Substitutions in a nanobody designed against a HicA family toxin

The surface covered by the binder comprised a helix, the loop preceding it and neighboring strands of the target, a HicA family addiction module toxin from the Parcubacteria group. All structures were modeled, so every effect on binding is a prediction and not a measurement.

Target sequence: MPRFGRKVFSGEETVKILVKHFGFETVKTKGSHVKCRKEVDGRRITTIVPQHKELAPGTFLSALDLAEVTKEKFLIVANKKRK

Starting nanobody: DVQLQASGGGSVQAGGSLRLSCVASQNKVSEGQMGWYRQVPGSQRERVALIYILLIQYAGSVEGRFTISRDNAKNSIYLQMNNLKPEDSAVYYCRAGVEGEYWGQGTQVTVSS

The two are predicted to dock like this:
């Protein structure tokens, strides 16, 4: 059965989840884009999240790919928080 | 039905330079990632360079020698390859979006010693 409804994430929601649940911190960026960064075993992981009210699917997937967070893991965390 | 056209491949001696271009027929990824991959026969494609908004990443083996750039007005990305080595020989592919959906035709790069 397909999942009921499809959640489209905002840039703000995406940043909050990355920061709270995936160990990222925000880095000062100019304009409507937020840079998120974390350190993993001496390696720096960086992504950028545009602060749109609704992220286009390609943008959302690109932000997660650069964060090295799978869509599946992100959604599990996002759905868990709704409880 | 993705239309990506890559060009600029060819043969060059070690130490030489080449510039690859990739033109998208439509601007499908203005805030999505684009990049270059390469493949030698019998191996998996390797990500060489990626551009996403202002974020640029390179494979360690090409860092300092290759430069990716984007011209949004032309829906194009480029790969400037300097100080080429025989191990850079491969078919180079451009890609738009996250893996699996939008690939260009490959362009052969051959670097002879």
């Amino acid at each position: 059965m397909p999942r009921f409804g499809r959640k489209v994430f905002s840039g703000e929601e995406t940043v909050k989840i990355l920061v709270k649940h995936f160990g990222f911190e925000t880095v000062k960026t100019k304009g409507s884009h937020v840079k998120c960064r974390k350190e993993v075993d001496g390696r720096r992981i960086t992504t950028i999240v545009p602060q749109h009210k609704e992220l286009a699917p390609g943008t959302f997937l690109s932000a997660l790919d650069l964060a090295e967070v799978t869509k599946e893991k992100f959604l599990i965390v996002a759905n868990k928080k709704r409880k | 039905d993705v239309q990506l056209q890559a060009s600029g491949g060819g043969s060059v001696q070690a130490g030489g330079s080449l510039r690859l271009s990739c033109v998208a027929s439509q601007n499908k990824v203005s805030e999505g990632q684009m990049g270059w991959y390469r493949q030698v026969p019998g191996s998996q494609r390797e990500r060489v360079a990626l551009i996403y908004i202002l974020l640029i990443q390179y494979a360690g083996s090409v860092e300092g020698r290759f430069t990716i750039s984007r011209d949004n007005a032309k829906n194009s990305i480029y790969l400037q390859m300097n100080n080429l080595k025989p191990e850079d020989s491969a078919v180079y592919y451009c890609r738009a979006g996250v893996e699996g959906e939008y690939w260009g035709q490959g362009t052969q790069v051959t670097v002879s010693s």

Numbering is sequential along each chain. Substitutions always refer to the binder, and each variant was compared with its parent sequence, the best design up to that point.

The first variant was Q33W+Y52N+I53L. In CDR1, Q33 had hydrogen-bonded to target S62 and D65. In CDR2, Y52 had lain against target I48, S62, A63 and L66, and I53 against I48 and P50. The variant was predicted to bind far more loosely. No reliable binding arrangement emerged, leaving the cause unresolved.

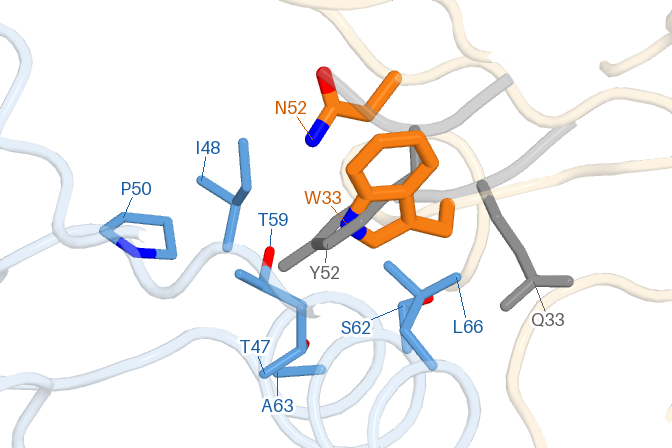
Y52N and Q33W near target I48, S62 and L66, with old side chains gray, new ones orange and target residues blue. Only one of the repeated predictions is pictured each time, with dashes for its possible hydrogen bonds; the text follows the consensus of the predictions, so the two can differ.

L54E replaced a CDR2 leucine that only grazed target I48. The computed effect was favorable, and the variant became the parent sequence. E54 rested more fully against I48, suggesting that its methylene groups supplied packing while its charged tip suited the edge of the site.

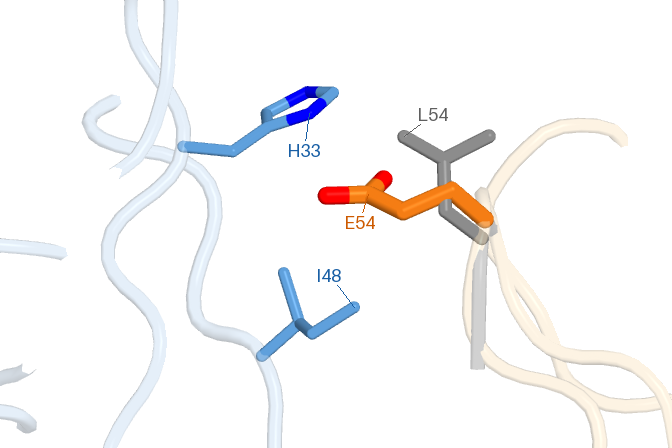
L54E with target H33 and I48.

E31D+Y52F+I53L followed. In CDR1, E31 had contacted target P50, H52 and T59. Y52 had hydrogen-bonded to the target's I48 backbone, and I53 had met H33, I48 and P50. Interaction was predicted to be favored, and all three substitutions were carried forward. D31 lay against target A56 and G58 and added a backbone-to-backbone hydrogen bond with T59. F52 gave up the tyrosine's hydrogen bond but reached T59, L53 kept the isoleucine's partners, and binder E54 gained a hydrogen bond to target H33. A closer fit at the start of the helix may have helped, although the individual contributions were not separable.

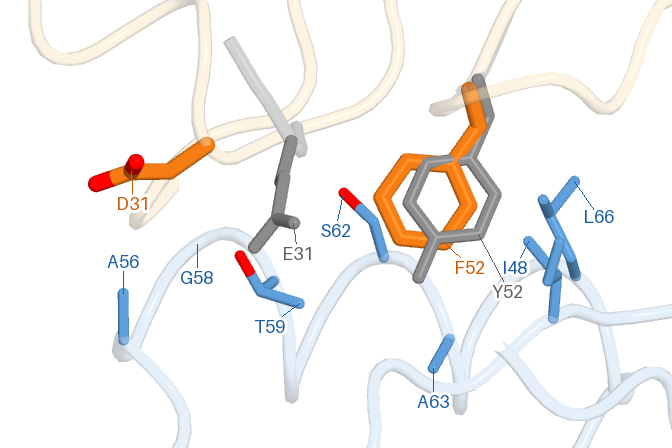
Y52F and E31D with target I48, A56, G58, T59 and L66.

G97L added a side chain in CDR3, where glycine had made a backbone hydrogen bond to target S62. Predicted binding was about as tight as before, and the parent sequence stood. L97 kept that bond and touched target D65, but binder Q33 lost its packing against S62, possibly offsetting the gain.

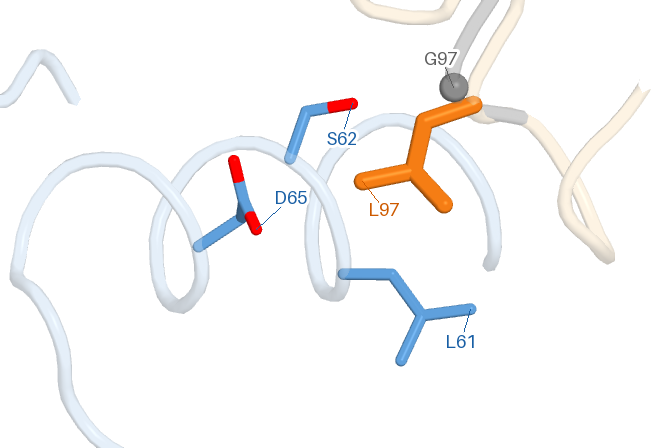
G97L with target L61, S62 and D65.

Q57I altered a CDR2 glutamine that only brushed target T46. It had essentially no computed effect and was not retained. The isoleucine was equally peripheral, so it probably buried little nonpolar surface.

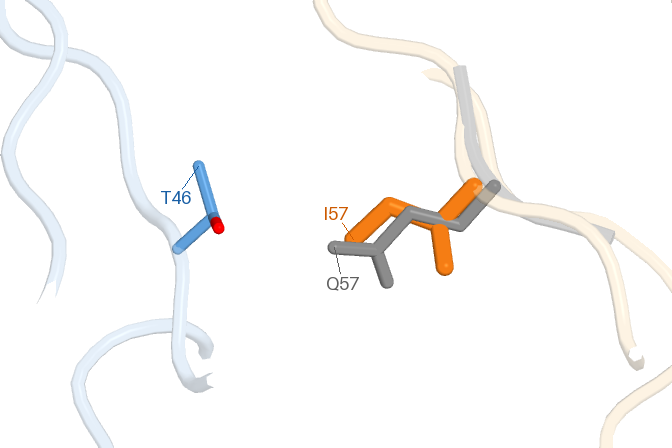
Q57I with target T46.

G97R returned to the glycine bonded to target S62. Interaction was predicted to be disfavored. The backbone bond survived, but arginine formed no salt bridge with target D65, and binder Q33 again lost packing against S62. Unlike leucine, arginine apparently offered nothing in compensation.

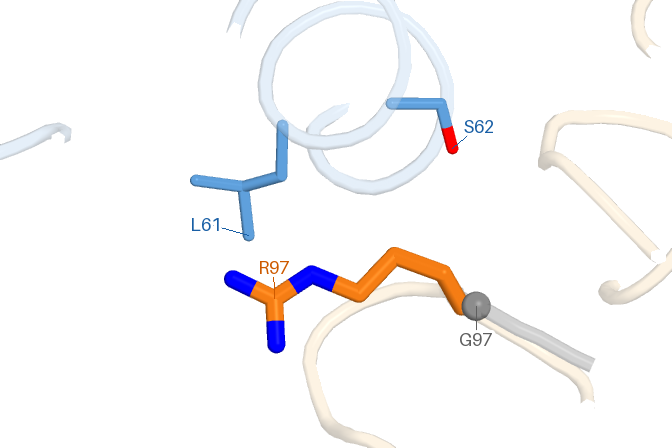
G97R with target L61 and S62.

In D31H+L55Y+Q57L, the original D31 had hydrogen-bonded through its backbone to target T59 and touched A56 and G58. In CDR2, L55 had covered target T46, T47 and I48, while Q57 had skimmed T46. Modeled binding was far looser. H31 scarcely reached T59, Y55 exchanged T47 for L66, and L57 had no lasting partner. Loss of the CDR1 hydrogen bonds at the start of the helix was a plausible contributor.

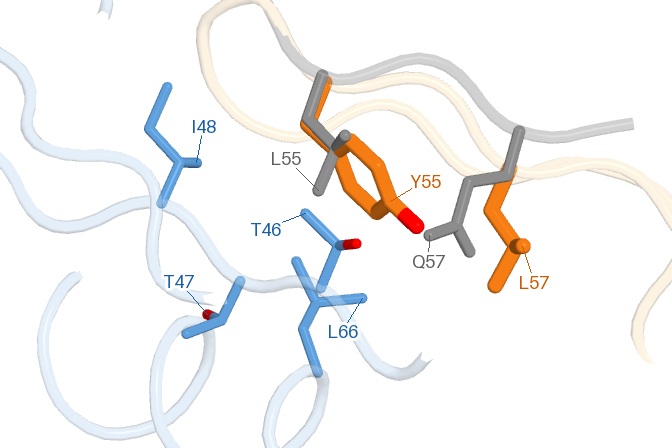
L55Y and Q57L with target T46, T47, I48 and L66.

Q33S+G97L+V98T spanned CDR1 and CDR3. Q33 had engaged target S62 and D65, G97 had bonded to S62, and V98 had lightly touched G58. The computed effect was favorable, and this became the parent sequence. S33 hydrogen-bonded to S62 through both backbone and side chain, L97 spread across target L61, S62 and D65, and T98 remained marginal. Binder L55 also regained contact with target L66. Because G97L alone had been neutral, the gain apparently needed at least one accompanying substitution, perhaps because the smaller serine left room for the leucine.

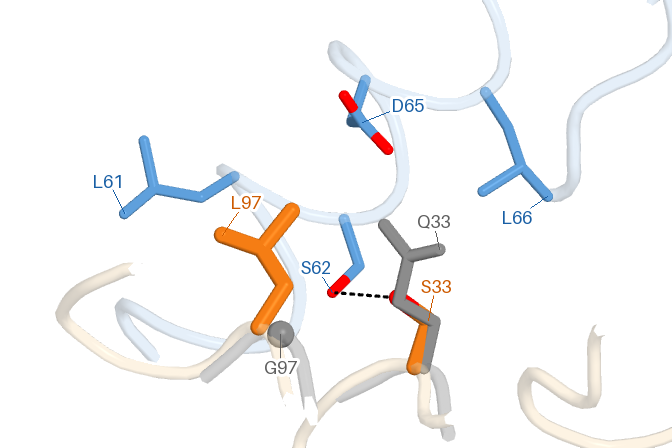
G97L and Q33S with target L61, S62, D65 and L66.

R95H+L97H+T98E was confined to CDR3. R95 had formed a salt bridge with target D65, L97 had covered L61, S62 and D65, and T98 had grazed P57, G58 and L61. Interaction was predicted to be strongly disfavored. H95 made no persistent contact, H97 lost both packing and the backbone bond at S62, and E98 stayed peripheral. Binder R47 paired with D65 instead, but this apparently could not offset the losses along the helix.

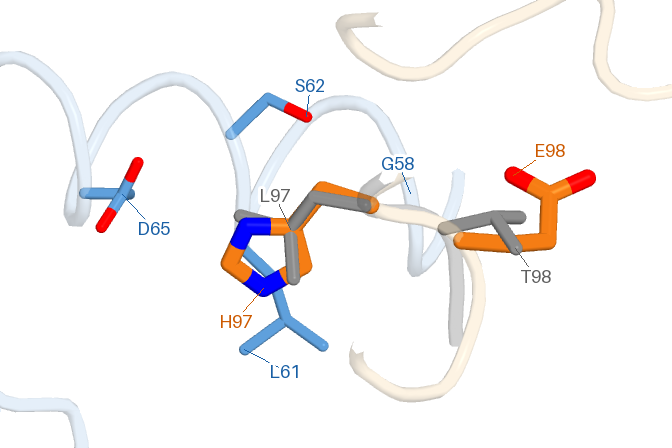
L97H and T98E with target G58, L61, S62 and D65.

L55V shortened the leucine that spanned target T46, T47, I48 and L66. The variant was predicted to bind more loosely. Valine retained only I48 and L66, suggesting that leucine's reach along the strand mattered. The salt bridge from binder R47 to target D65 appeared here too.

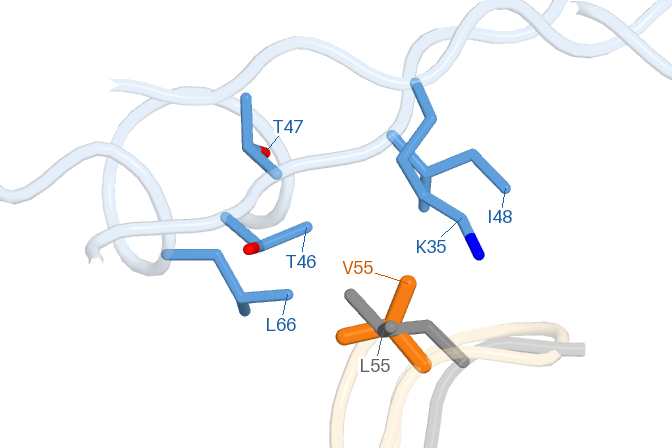
L55V with target T46, T47, I48 and L66.

L55S+R95T+L97I changed the same strand-covering leucine, the arginine paired with target D65 and the leucine over L61, S62 and D65. The computed effect was unfavorable. S55 touched only target I48, T95 lost the salt bridge, and I97 no longer engaged S62. Contact thinned on both strand and helix, which probably outweighed the bridge from binder R47 to D65.

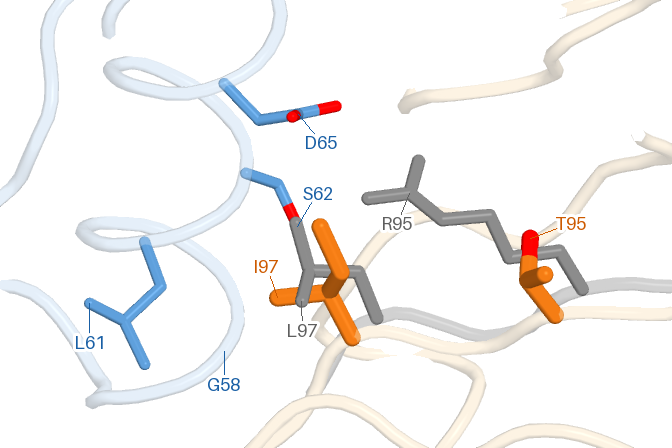
L97I and R95T with target L61, S62 and D65.

Before L53M+Q57W+E99Y, L53 had rested against target H33, I48 and P50. Q57 had by then acquired a hydrogen bond to the target's T46 backbone, and E99 in CDR3 had skimmed P57, G58 and L61. Interaction was predicted to be disfavored. M53 traded I48 for T59, W57 had no consistent partner, and Y99 remained marginal. The weaker hold on the strand was a possible cause, and the added aromatic rings found little to cover.

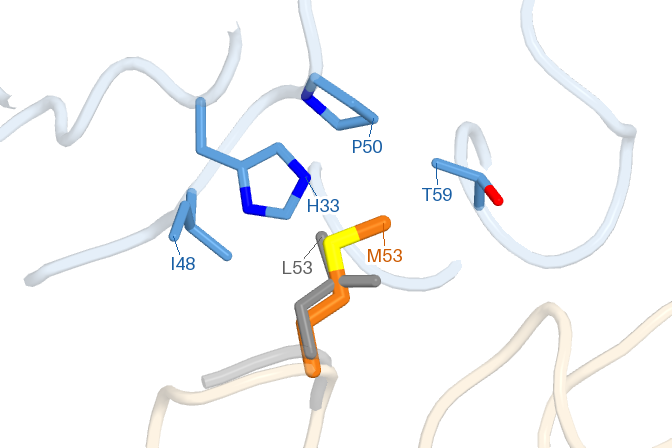
L53M with target H33, I48, P50 and T59.

L50A+L55F+T98F replaced a CDR2 leucine lying against target L66, the leucine spanning T46 to I48 and L66, and a threonine at the rim near G58. Modeled binding was looser. A50 scarcely reached L66 and F55 lost T47, although F98 gained a backbone hydrogen bond with G58. Binder D31 and L53 also lost target A56 and I48, respectively, suggesting a generally poorer fit.

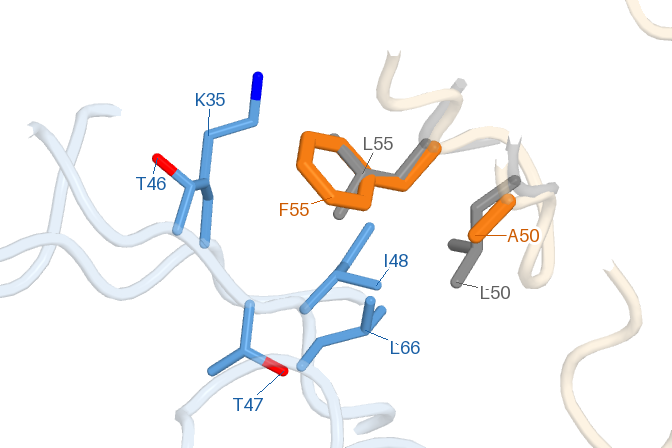
L55F and L50A with target T46, T47, I48 and L66.

S33G removed the side chain that hydrogen-bonded to target S62. The computed effect was unfavorable. Glycine kept only the backbone bond, which pointed to a useful role for the serine hydroxyl, although added loop flexibility may also have contributed.

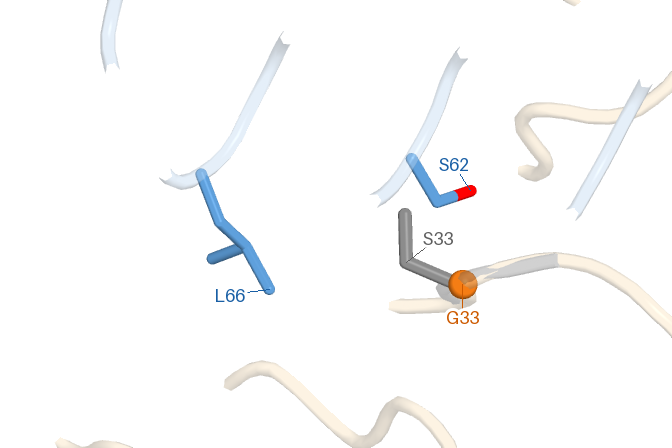
S33G with target S62 and L66.

In G32H+S33K+F52L, the original G32 of CDR1 had grazed target G58 and S62, S33 had bonded to S62, and F52 had contacted I48, T59, S62, A63 and L66. Interaction was predicted to be strongly disfavored. H32 met G58, and K33 reached L66 and formed a salt bridge with D65, but the serine's side-chain bond was gone and L52 lost T59 and A63. Larger CDR1 residues may have crowded the helix while leucine underfilled the ring's place.

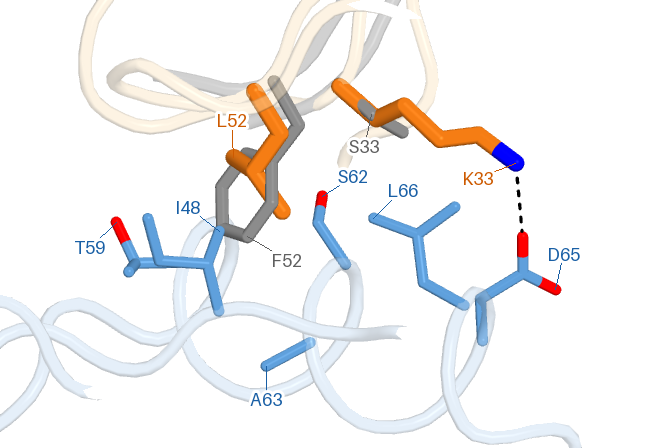
F52L and S33K with target I48, T59, S62, A63, D65 and L66.

G32S+F52Q+L53Y altered the glycine near target G58 and S62, the ring between strand and helix, and the leucine against H33, I48 and P50. The variant was predicted to bind far more loosely. S32 and Y53 kept their predecessors' partners, but Q52 retained only I48 and L66, and binder D31 lost target A56 and its backbone-to-backbone bond with T59. A polar amide probably suited this largely nonpolar patch poorly, though that substitution was not tested alone.

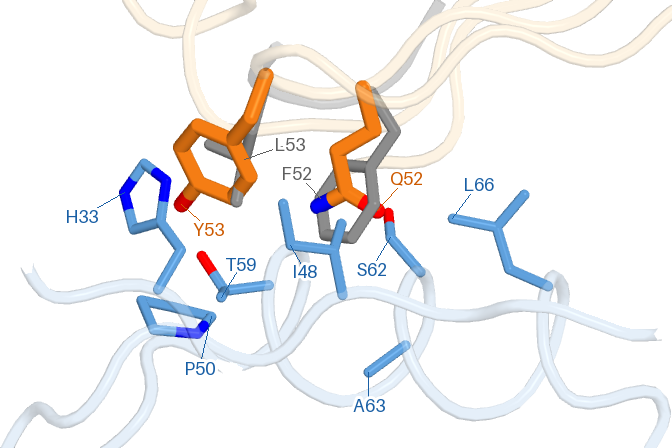
F52Q and L53Y with target H33, I48, P50, T59, A63 and L66.

The best design overall carried E31D+Q33S+Y52F+I53L+L54E+G97L+V98T. It was predicted to bind far better than the starting nanobody, with a confidently modeled interface.

Final sequence: DVQLQASGGGSVQAGGSLRLSCVASQNKVSDGSMGWYRQVPGSQRERVALIFLELIQYAGSVEGRFTISRDNAKNSIYLQMNNLKPEDSAVYYCRALTEGEYWGQGTQVTVSS

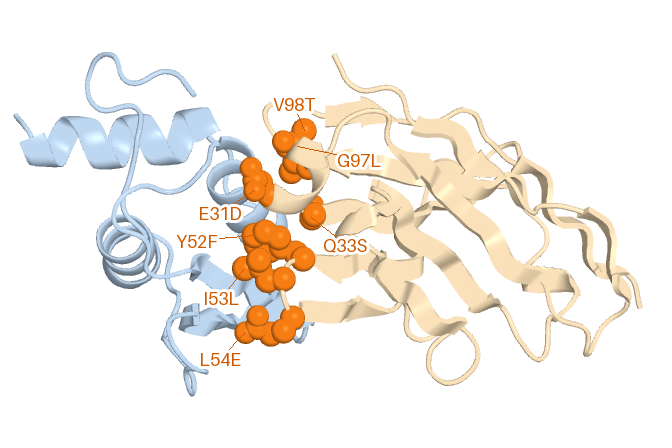
The final complex, with the target pale blue, the binder pale orange and side chains differing from the start as orange spheres.

Overall, the predictions favored a nonpolar CDR2 core over target I48, P50, A63 and L66, with phenylalanine at binder position 52 and leucines at 50, 53 and 55. At its edge, they favored glutamate at 54 beside target H33. Along the helix, the preferred binder residues were D31 for backbone bonding to T59, a small hydroxyl-bearing S33 for S62, R95 for the charge of D65, and L97, alongside S33 and T98, to cover L61 and S62. Single substitutions argued against shortening L55, removing the S33 side chain or placing arginine at 97. Combined substitutions argued, less directly, against losing the ring at 52 or R95, and against bulky residues at 31 to 33. Added nonpolar bulk at position 57 or a new salt bridge to D65 did not by itself signal better predicted binding.